# Reading side-chain substitutions in a minibinder for TauB

The target was TauB from Pseudomonas syringae pv. tomato, the ATP-binding protein of a taurine importer. The site combined helix, strand and loop residues, mixing hydrophobic side chains with charged ones and exposed backbone.

Target sequence: MALLQLEGIGAHYPGAAAPVLENINLSLGPQQLLVALGPSGSGKTSLLNLIAGFVTPSGGRITLDGSAVEGPGAERGVVFQDNALLPWQDVLANVAFGLELAGVSRSEREAKAREMLALVDLIGFEQRRIWELSGGQRQRVGLARALAADPRILLMDEPFGALDAFTREQMQELLLQVWQRTAKPVFLITHDIEEAVFLATDLILLAPDPGRIAQHLQLDFGRRYSAGESARAIKSDPGFIETREQVLASVFAQRAGEQRA

Starting binder, 78 residues: MELEEALKRLDEALDNYVKTGDVKYLQEIIDILMEMGRGLYIYVIFIQIAYKKGKDKEKIKKIVEEIKKRLKEYEKKR

Predicted complex (target, then binder):
């Protein structure tokens, strides 16, 4: 069971006029898919970078299962919009690469990589080259690569932002299926309001100047999908539509400036 | 930073790390990758895995050389 905790987290980069994030308190545990939504400059990316260990907080502490996060580590699997797959290696070798570096035998790492490819619906793609893949297939490989190291949590930064609408919807559904099967906590940032409402069990709205949690919603649309309800039925539900519109209005209210200059 | 500057700095830091084993050059490689872009953060994780296992110089050299090939291919395709 993985539990990520942020306690009083602040981020103030040297030379900056103001902190990027202030007093962030957040937890993420089993069966949660937490989505952070907010306008440009709200600190979404900084928050993910702190959790990933790429940046050290200026205040507060971040723990995973009670142990301090002190830099990047494989226990936090990261999926980016551009996953920087190794184009000179086939799909299987890409998925297995972290295990290869960790000294896992060829037979073990290839078996694990094949298992992860099956999980993301890429059975039969093992020997494909990276340039032969569509954008959605590349994202599936990136997700499989992150999962192959058996991380305790997944961190996702605009993972579907470069995809067309149909492919994006397919990838959102795949994510929920993987989340259901693996039970791994997910922290995901996006600017896409419908995506956030559909996926999240926990949706946080970040406000800028400084980045802070303005609202925290608990939602169940992704759970309904994982329980067997069709995505079309969920997205046509008046409750989904109302929630999406309320979130949109909240994002606009944050930009309309309850802050004075 | 500019792509050509980053490639030059990676070469220099890698050569120095391979010659000396001094961790300051490994940290310089990591810093360059983190400055180049968020999509390269996975390679930072790979470098840290290789370093923690020991016998790391050849694996880190392989990782950096493969990163450089990727970066050069993207430059030519643009």
């Amino acid at each position: 069971m993985a539990l990520l905790q942020l306690e009083g987290i602040g981020a103030h980069y040297p030379g900056a006029a103001a902190p990027v994030l202030e007093n962030i308190n957040l937890s993420l545990g089993p069966q949660q898919l937490l989505v952070a939504l907010g306008p440009s400059g709200s600190g979404k990316t900084s928050l993910l970078n702190l959790i990933a260990g790429f940046v050290t907080p200026s205040g507060g502490r971040i723990t995973l299962d009670g142990s301090a996060v002190e830099g990047p580590g494989a226990e936090r699997g990261v999926v980016f919009q551009d996953n920087a797959l190794l184009p000179w290696q086939d799909v299987l070798a890409n998925v297995a690469f972290g295990l290869e570096l960790a000294g896992v035998s060829r037979s073990e790492r290839e078996a694990k990589a094949r298992e992860m490819l099956a999980l993301v619906d890429l059975i039969g793609f093992e020997q494909r080259r990276i340039w032969e893949l569509s954008g959605g297939q590349r994202q599936r490989v990136g997700l499989a690569r992150a999962l192959a190291a058996d991380p305790r949590i997944l961190l996702m930064d605009e993972p579907f932002g470069a995809l067309d609408a149909f492919t994006r919807e397919q990838m959102q559904e795949l994510l929920l299926q993987v989340w259901q099967r693996t039970a791994k906590p997910v922290f995901l940032i996006t600017h896409d309001i419908e995506e956030a409402v559909f996926l999240a069990t926990d949706l946080i709205l970040l406000a800028p100047d400084p980045g802070r949690i303005a609202q925290h919603l608990q939602l169940d649309f992704g759970r309904r999908y994982s329980a067997g309800e069709s995505a079309r039925a969920i997205k046509s539900d008046p409750g989904f539509i109302e929630t999406r519109e309320q979130v949109l209005a909240s994002v606009f209210a944050q930009r309309a400036g309850e802050q004075r200059a | 930073m500019e792509l050509e500057e980053a490639l030059k700095r990676l070469d220099e830091a890698l050569d120095n790390y391979v010659k000396t084993g001094d961790v300051k050059y490994l940290q310089e490689i990591i810093d360059i990758l983190m400055e180049m872009g968020r999509g390269l953060y996975i390679y930072v994780i790979f470098i840290q895995i290789a370093y923690k296992k020991g016998k790391d110089k050849e694996k880190i050299k392989k990782i950096v050389e493969e990163i450089k090939k990727r970066l050069k291919e993207y430059e030519k395709k643009r």

All structures and outcomes here came from prediction, and no affinity was measured. Each step was compared with the baseline, the best design up to that point. Residues belong to the binder unless marked as the target's.

## 1. Phe46Trp + Glu66Trp + Lys69Tyr + Arg70Leu

This set was expected to hurt and was dropped. Phe46 had rested against target Phe97, Gly98 and Leu101, Glu66 and Lys69 had met target Trp88, and Arg70 had formed a salt bridge with target Asp82. The variant could not be placed reliably. Crowding and lost polar bonds were both plausible causes.

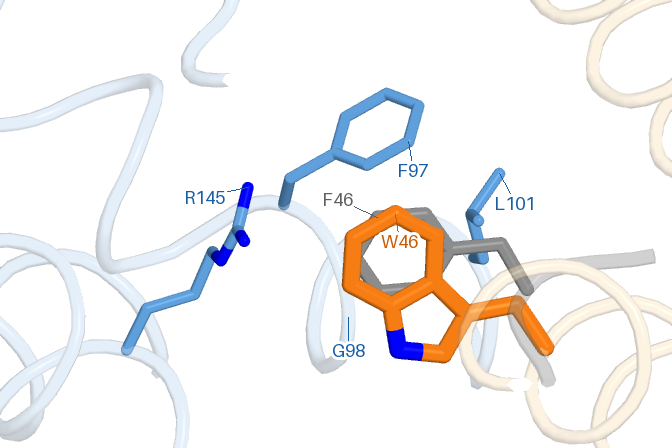
Phe46Trp beside target Phe97, Gly98, Leu101 and Arg145, with the old side chain gray, the new one orange and target residues blue. The close-ups each come from a single predicted structure, whose polar contacts are dashed; the text counts only contacts that most of the models share.

## 2. Tyr51Lys

Tyr51Lys was expected to help greatly and became the baseline. Neither side chain at this position in the third helix held a lasting contact with TauB. Elsewhere, Lys59 gained a salt bridge to target Glu100, while Ile63 left target Leu101. The benefit was presumably indirect, perhaps through charge or helix positioning.

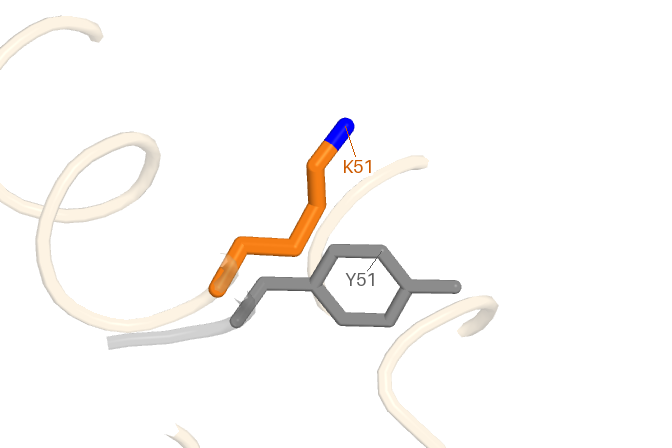
Tyr51Lys, with no target residue near enough to draw.

## 3. Met34Tyr + Gln48Leu

The pair was expected to hurt badly and was discarded. Met34 had leaned on target Phe54, whereas tyrosine met target Asn49. Gln48 had hydrogen-bonded to the backbone of target Pro72, which leucine only grazed. Leucine's side chain cannot form that bond, which may have contributed.

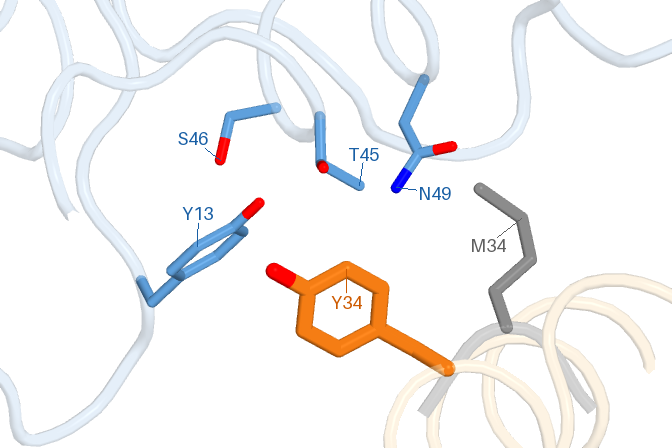
Met34Tyr near target Tyr13, Thr45, Ser46 and Asn49, with the old binder overlaid on the new pose.

## 4. Lys62Arg + Ile63Glu

A large setback came with these substitutions, which were expected to hurt and were rejected. Lys62 had lain against target Trp88 and Ile63 against target Phe97, but no dependable complex emerged afterward. Putting a carboxylate into a hydrophobic contact seemed the likelier problem, though it was not tested alone.

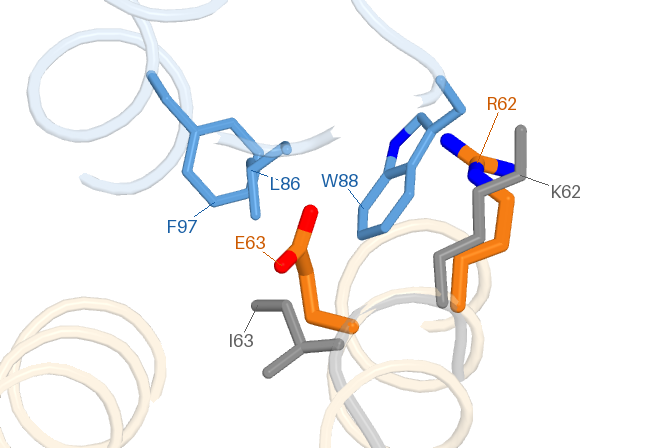
Ile63Glu and Lys62Arg near target Leu86, Trp88 and Phe97, overlaid on the earlier pose.

## 5. Gly39Asn + Gly54Ser

Together these were expected to help, and both entered the baseline. Ser54, ending the third helix, reached target Leu101, which glycine had not. Asn39, in a loop, made no persistent contact, but neighboring Arg38 gained target Phe54 and Phe80. Replacing flexible glycines may have steadied the backbone.

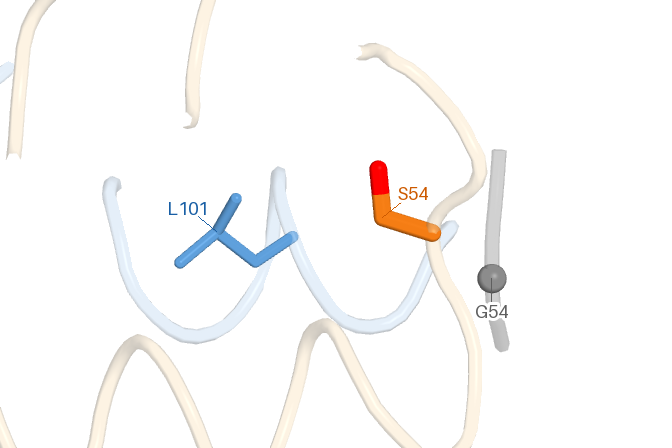
Gly54Ser beside target Leu101, with the old binder overlaid on the new pose.

## 6. Ser54Gly + Lys62Glu

These were expected to make little difference, so the baseline stood. Restoring glycine removed the contact with target Leu101, while Glu62 stayed against target Trp88 and added a hydrogen bond to it. The effects may have canceled, or both may have been small.

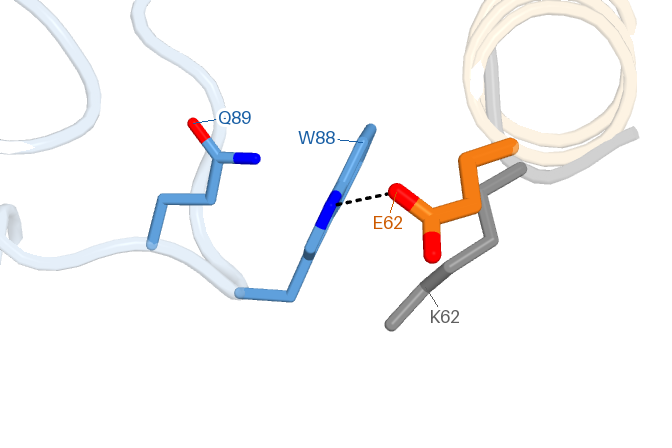
Lys62Glu near target Trp88 and Gln89.

## 7. Met34Arg + Arg38Glu + Ser54His + Lys62Phe

Essentially no change was expected from this set, which was not kept. Glu38 gave up arginine's salt bridge to target Asp157, Arg34 lost methionine's contacts with target Phe54 and Pro72, and His54 left target Leu101. However, Phe62 reached target Phe97 as well as Trp88, and the binder resettled with Leu26, Gln27 and Ile30 engaged, possibly compensating.

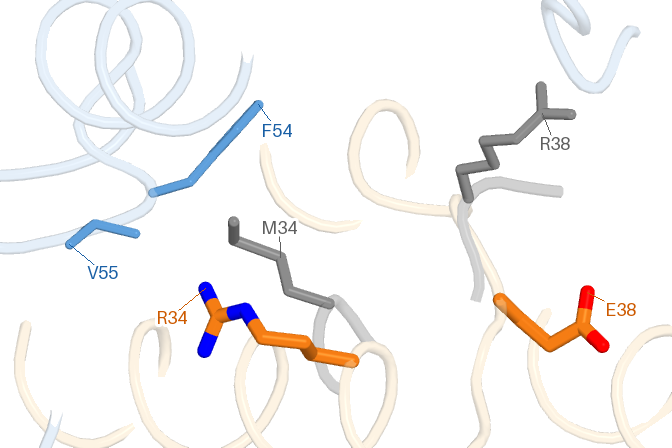
Arg38Glu and Met34Arg with target Phe54 and Val55, the old binder overlaid on the new pose.

## 8. Arg38Lys + Tyr43Trp + Lys59Arg + Lys62Tyr

This combination was expected to hurt severely and was set aside. Lys38 merely brushed target Thr45, and Tyr62 scarcely reached target Trp88. Trp43 lost tyrosine's hydrogen bond to the backbone of target Ala84. Arg59 kept the salt bridge to target Glu100 but approached target Arg109, a possible repulsion. Since step 7 had tolerated losing Arg38, that loss alone was an unconvincing explanation.

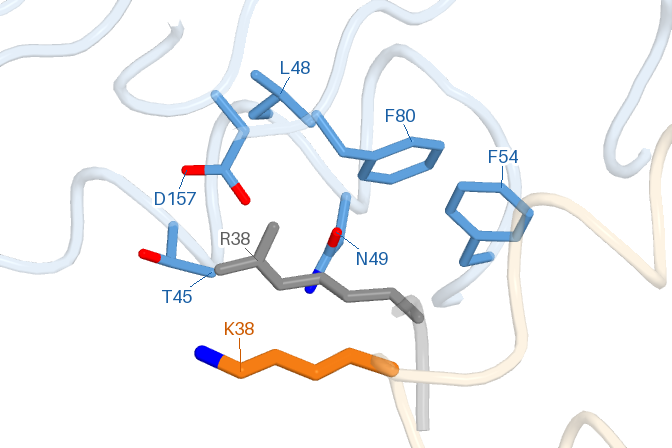
Arg38Lys among target Thr45, Asn49, Phe54, Phe80 and Asp157.

## 9. Ile45His + Arg70Glu

Expected to hurt substantially, this pair went no further. Ile45 had covered target Pro72, Gly73 and Ala74, while the more polar histidine retained only Ala74. Glu70 lost arginine's bonds to target Asp82 and the Leu85 backbone, and may have been repelled by that aspartate.

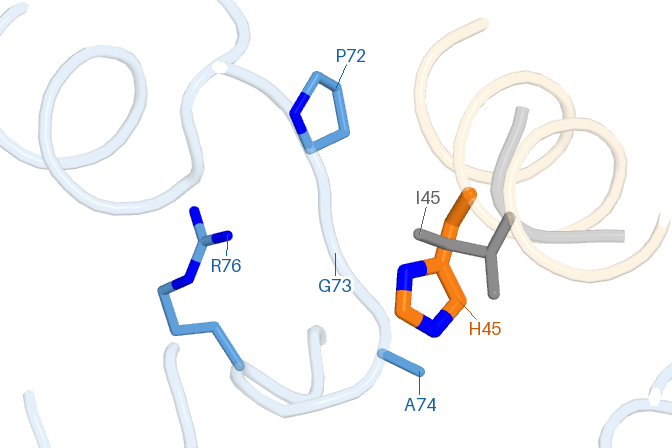
Ile45His beside target Pro72, Gly73, Ala74 and Arg76.

## 10. Ile30His + Arg38Pro + Tyr41Ala + Lys59Phe

The baseline stayed, as these were expected to hurt heavily. No trustworthy arrangement was found. Tyr41 had nestled among target Phe54, Val78 and Phe80 and hydrogen-bonded to nearby backbone, a role too large for alanine. The salt bridges of Arg38 and Lys59 also became impossible, so the cause remained uncertain. Ile30 had lacked a regular contact.

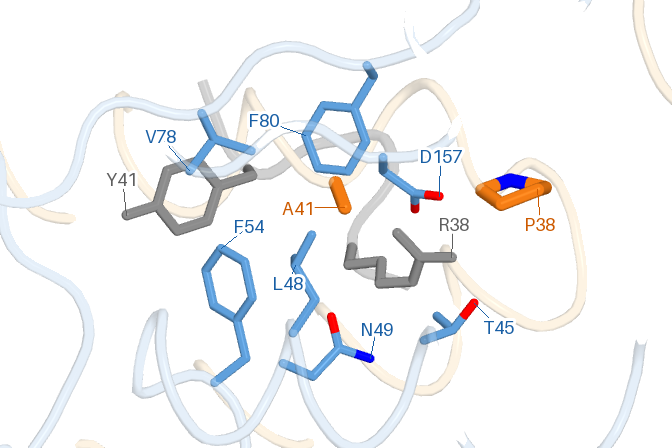
Tyr41Ala and Arg38Pro near target Phe54, Val78, Phe80 and Asp157.

## 11. Leu14Ala + Lys55Gly

These substitutions were expected to help and were carried forward. Neither position, in the first helix and a loop respectively, engaged TauB before or after. The binder moved, bringing Gln27 and Ile30 to target Phe54 as Arg38 withdrew from it. Altered internal packing or turn flexibility might have allowed this, but the contacts did not settle why.

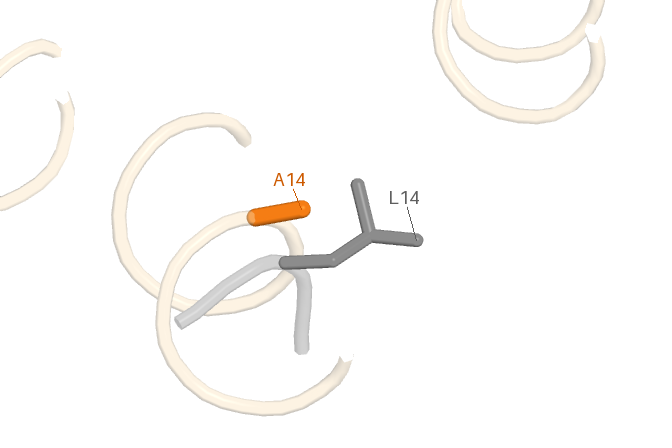
Leu14Ala, with the old binder overlaid on the new pose and no target residue within drawing range.

## 12. Val44Arg + Ile45Glu + Phe46Leu + Ile63Val

This set was expected to hurt a great deal and was abandoned. The complex no longer modelled convincingly. Val44 had only skimmed target Pro72, but Ile45 had met target Phe54 and Val78, and Phe46 and Ile63 had shared target Phe97 and Leu101. Adding charges while shrinking hydrophobic side chains probably undermined both patches.

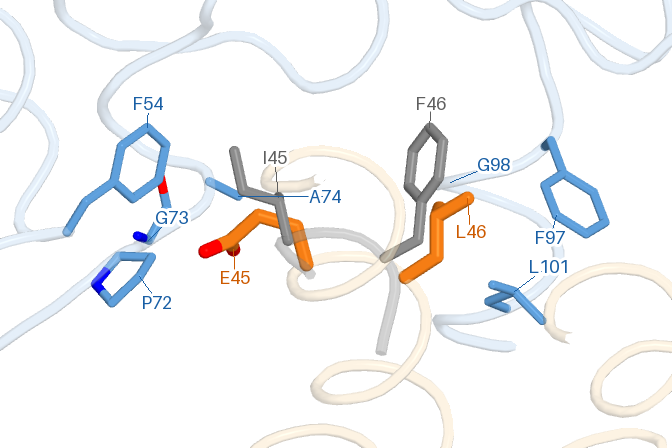
Ile45Glu and Phe46Leu near target Phe54, Pro72, Phe97 and Leu101.

## 13. Met36Leu + Lys62Glu

The two were expected to hurt sharply, leaving the baseline unchanged. Position 36 stayed off the interface, and Glu62 replaced lysine's nonpolar contact with target Trp88 by a hydrogen bond. Arg38 regained target Asp157, but Gln27 and Ile30 lost target Phe54. That rearrangement may have mattered more than either local change.

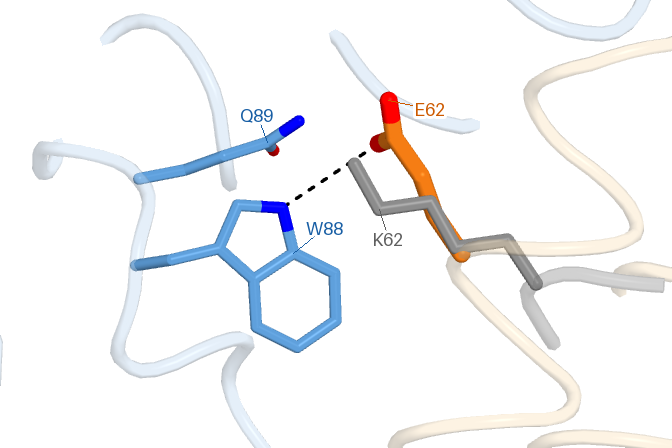
Lys62Glu beside target Trp88 and Gln89.

## 14. Asn39Glu + Tyr43Phe + Lys62Ser + Glu66His

These were expected to hurt considerably and were not adopted. Glu39 lost asparagine's contact with target Phe80, and short Ser62 hardly reached target Trp88, although His66 preserved glutamate's contacts with target Pro87 and Trp88. Phe43, lacking a hydroxyl, lost the bond to the backbone of target Ala84, a possible weakness shared with step 8.

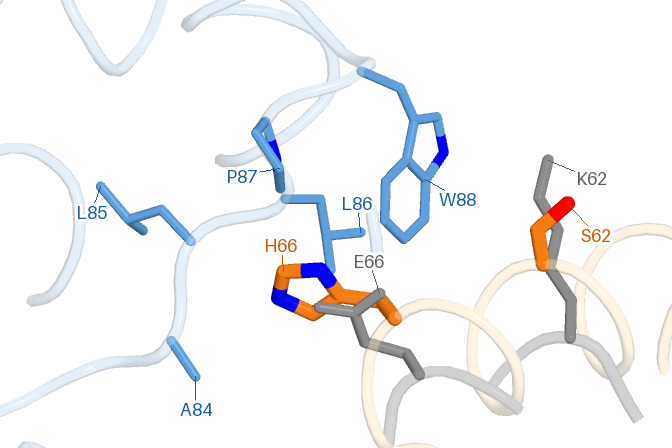
Glu66His and Lys62Ser near target Leu86, Pro87 and Trp88.

## 15. Ile30Val + Met36Leu + Lys62Glu + Tyr74Glu

This group was expected to help and formed the new baseline. Val30 kept target Phe54 but released Pro72, and Gln27 switched its hydrogen bonding to target Gly53 and Thr56. Leu36 remained out of contact, Glu62 left target Trp88, and Glu74 lost tyrosine's faint touch on target Asp82. Adding Ile30Val and Tyr74Glu thus reversed the outcome of step 13, though their shares could not be separated.

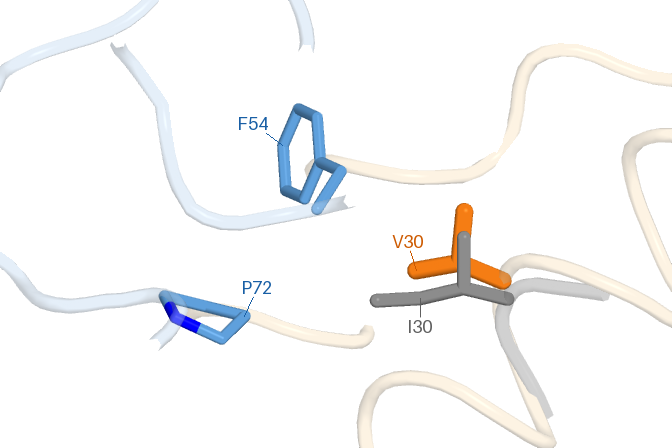
Ile30Val near target Phe54 and Pro72.

## 16. Asn39Met + Ile42Phe

The pair was expected to hurt markedly and was left out. Met39 lost target Phe80, while Phe42 spread beyond isoleucine's contact with that residue to target Val78, Asn83, Ala84 and Arg145. The binder was displaced, and Gln27 lost its bonds to target Gly53 and Thr56. The larger ring may have acted as a wedge.

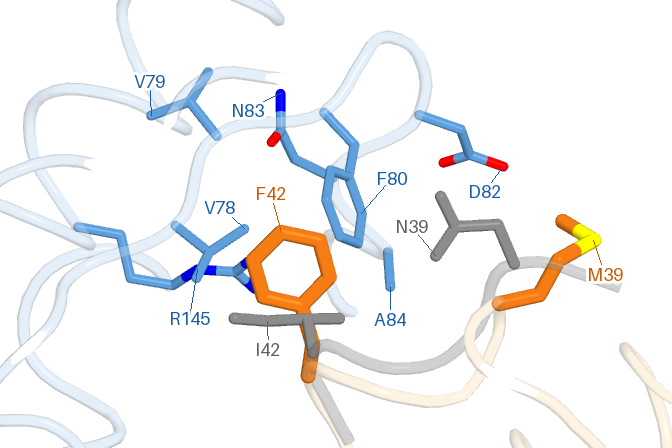
Ile42Phe and Asn39Met near target Val78, Phe80, Asn83, Ala84 and Arg145.

## 17. Ile49Met + Lys53Met

These methionines were expected to hurt strongly, and neither was retained. Met49 traded isoleucine's contacts with target Leu101 and Ala102 for Gly98 and Ala149, while Met53 only glanced off target Ala102, where lysine had rested. The binder again repositioned, breaking the same Gln27 bonds. Compact, branched isoleucine may have set the spacing better.

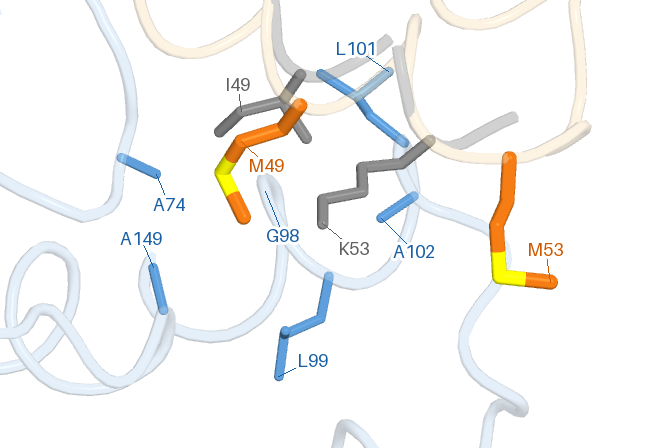
Ile49Met and Lys53Met near target Ala74, Gly98, Leu101, Ala102 and Ala149.

## The resulting design and what the predictions favored

The best design came from step 15 and combined the substitutions of steps 2, 5, 11 and 15. It was predicted to be far better than the start, with a confidently modelled interface.

Final sequence: MELEEALKRLDEAADNYVKTGDVKYLQEIVDILMELGRNLYIYVIFIQIAKKKSGDKEKIKEIVEEIKKRLKEEEKKR

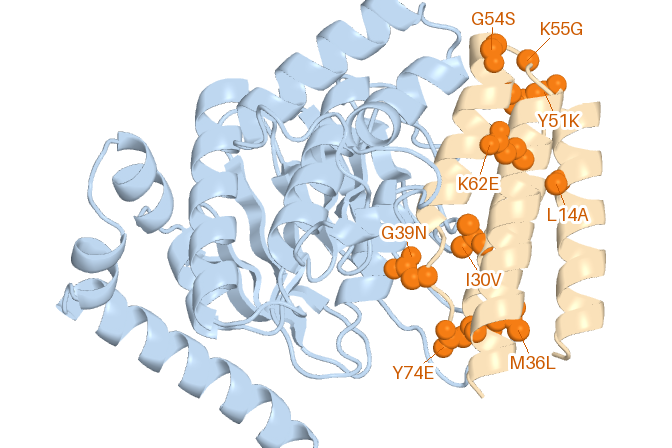
The final complex, with the target pale blue, the binder pale orange and side chains differing from the start as orange spheres.

The predictions favored a hydrophobic third helix: aromatic Tyr41 and branched Ile42 and Ile45 over target Phe54, Val78 and Phe80, with Phe46 and Ile49, joined by Ile63 of the fourth helix, around target Phe97 and Leu101. At the edges they favored side chains able to donate hydrogen bonds: Gln27 to target Gly53 and Thr56, Tyr43 to the target's Ala84 backbone, and Arg70 to its Leu85 backbone. Positively charged Lys59 complemented target Glu100.

Variants that put charge at positions 45 or 63, added bulk at 42 or 46, or removed the Tyr41 ring or Tyr43 hydroxyl fared poorly, although always alongside other substitutions. The bridge from Arg38 to target Asp157 appeared dispensable. Overall, the predictions favored preserving the hydrophobic core and its polar rim while varying positions outside them, such as 51.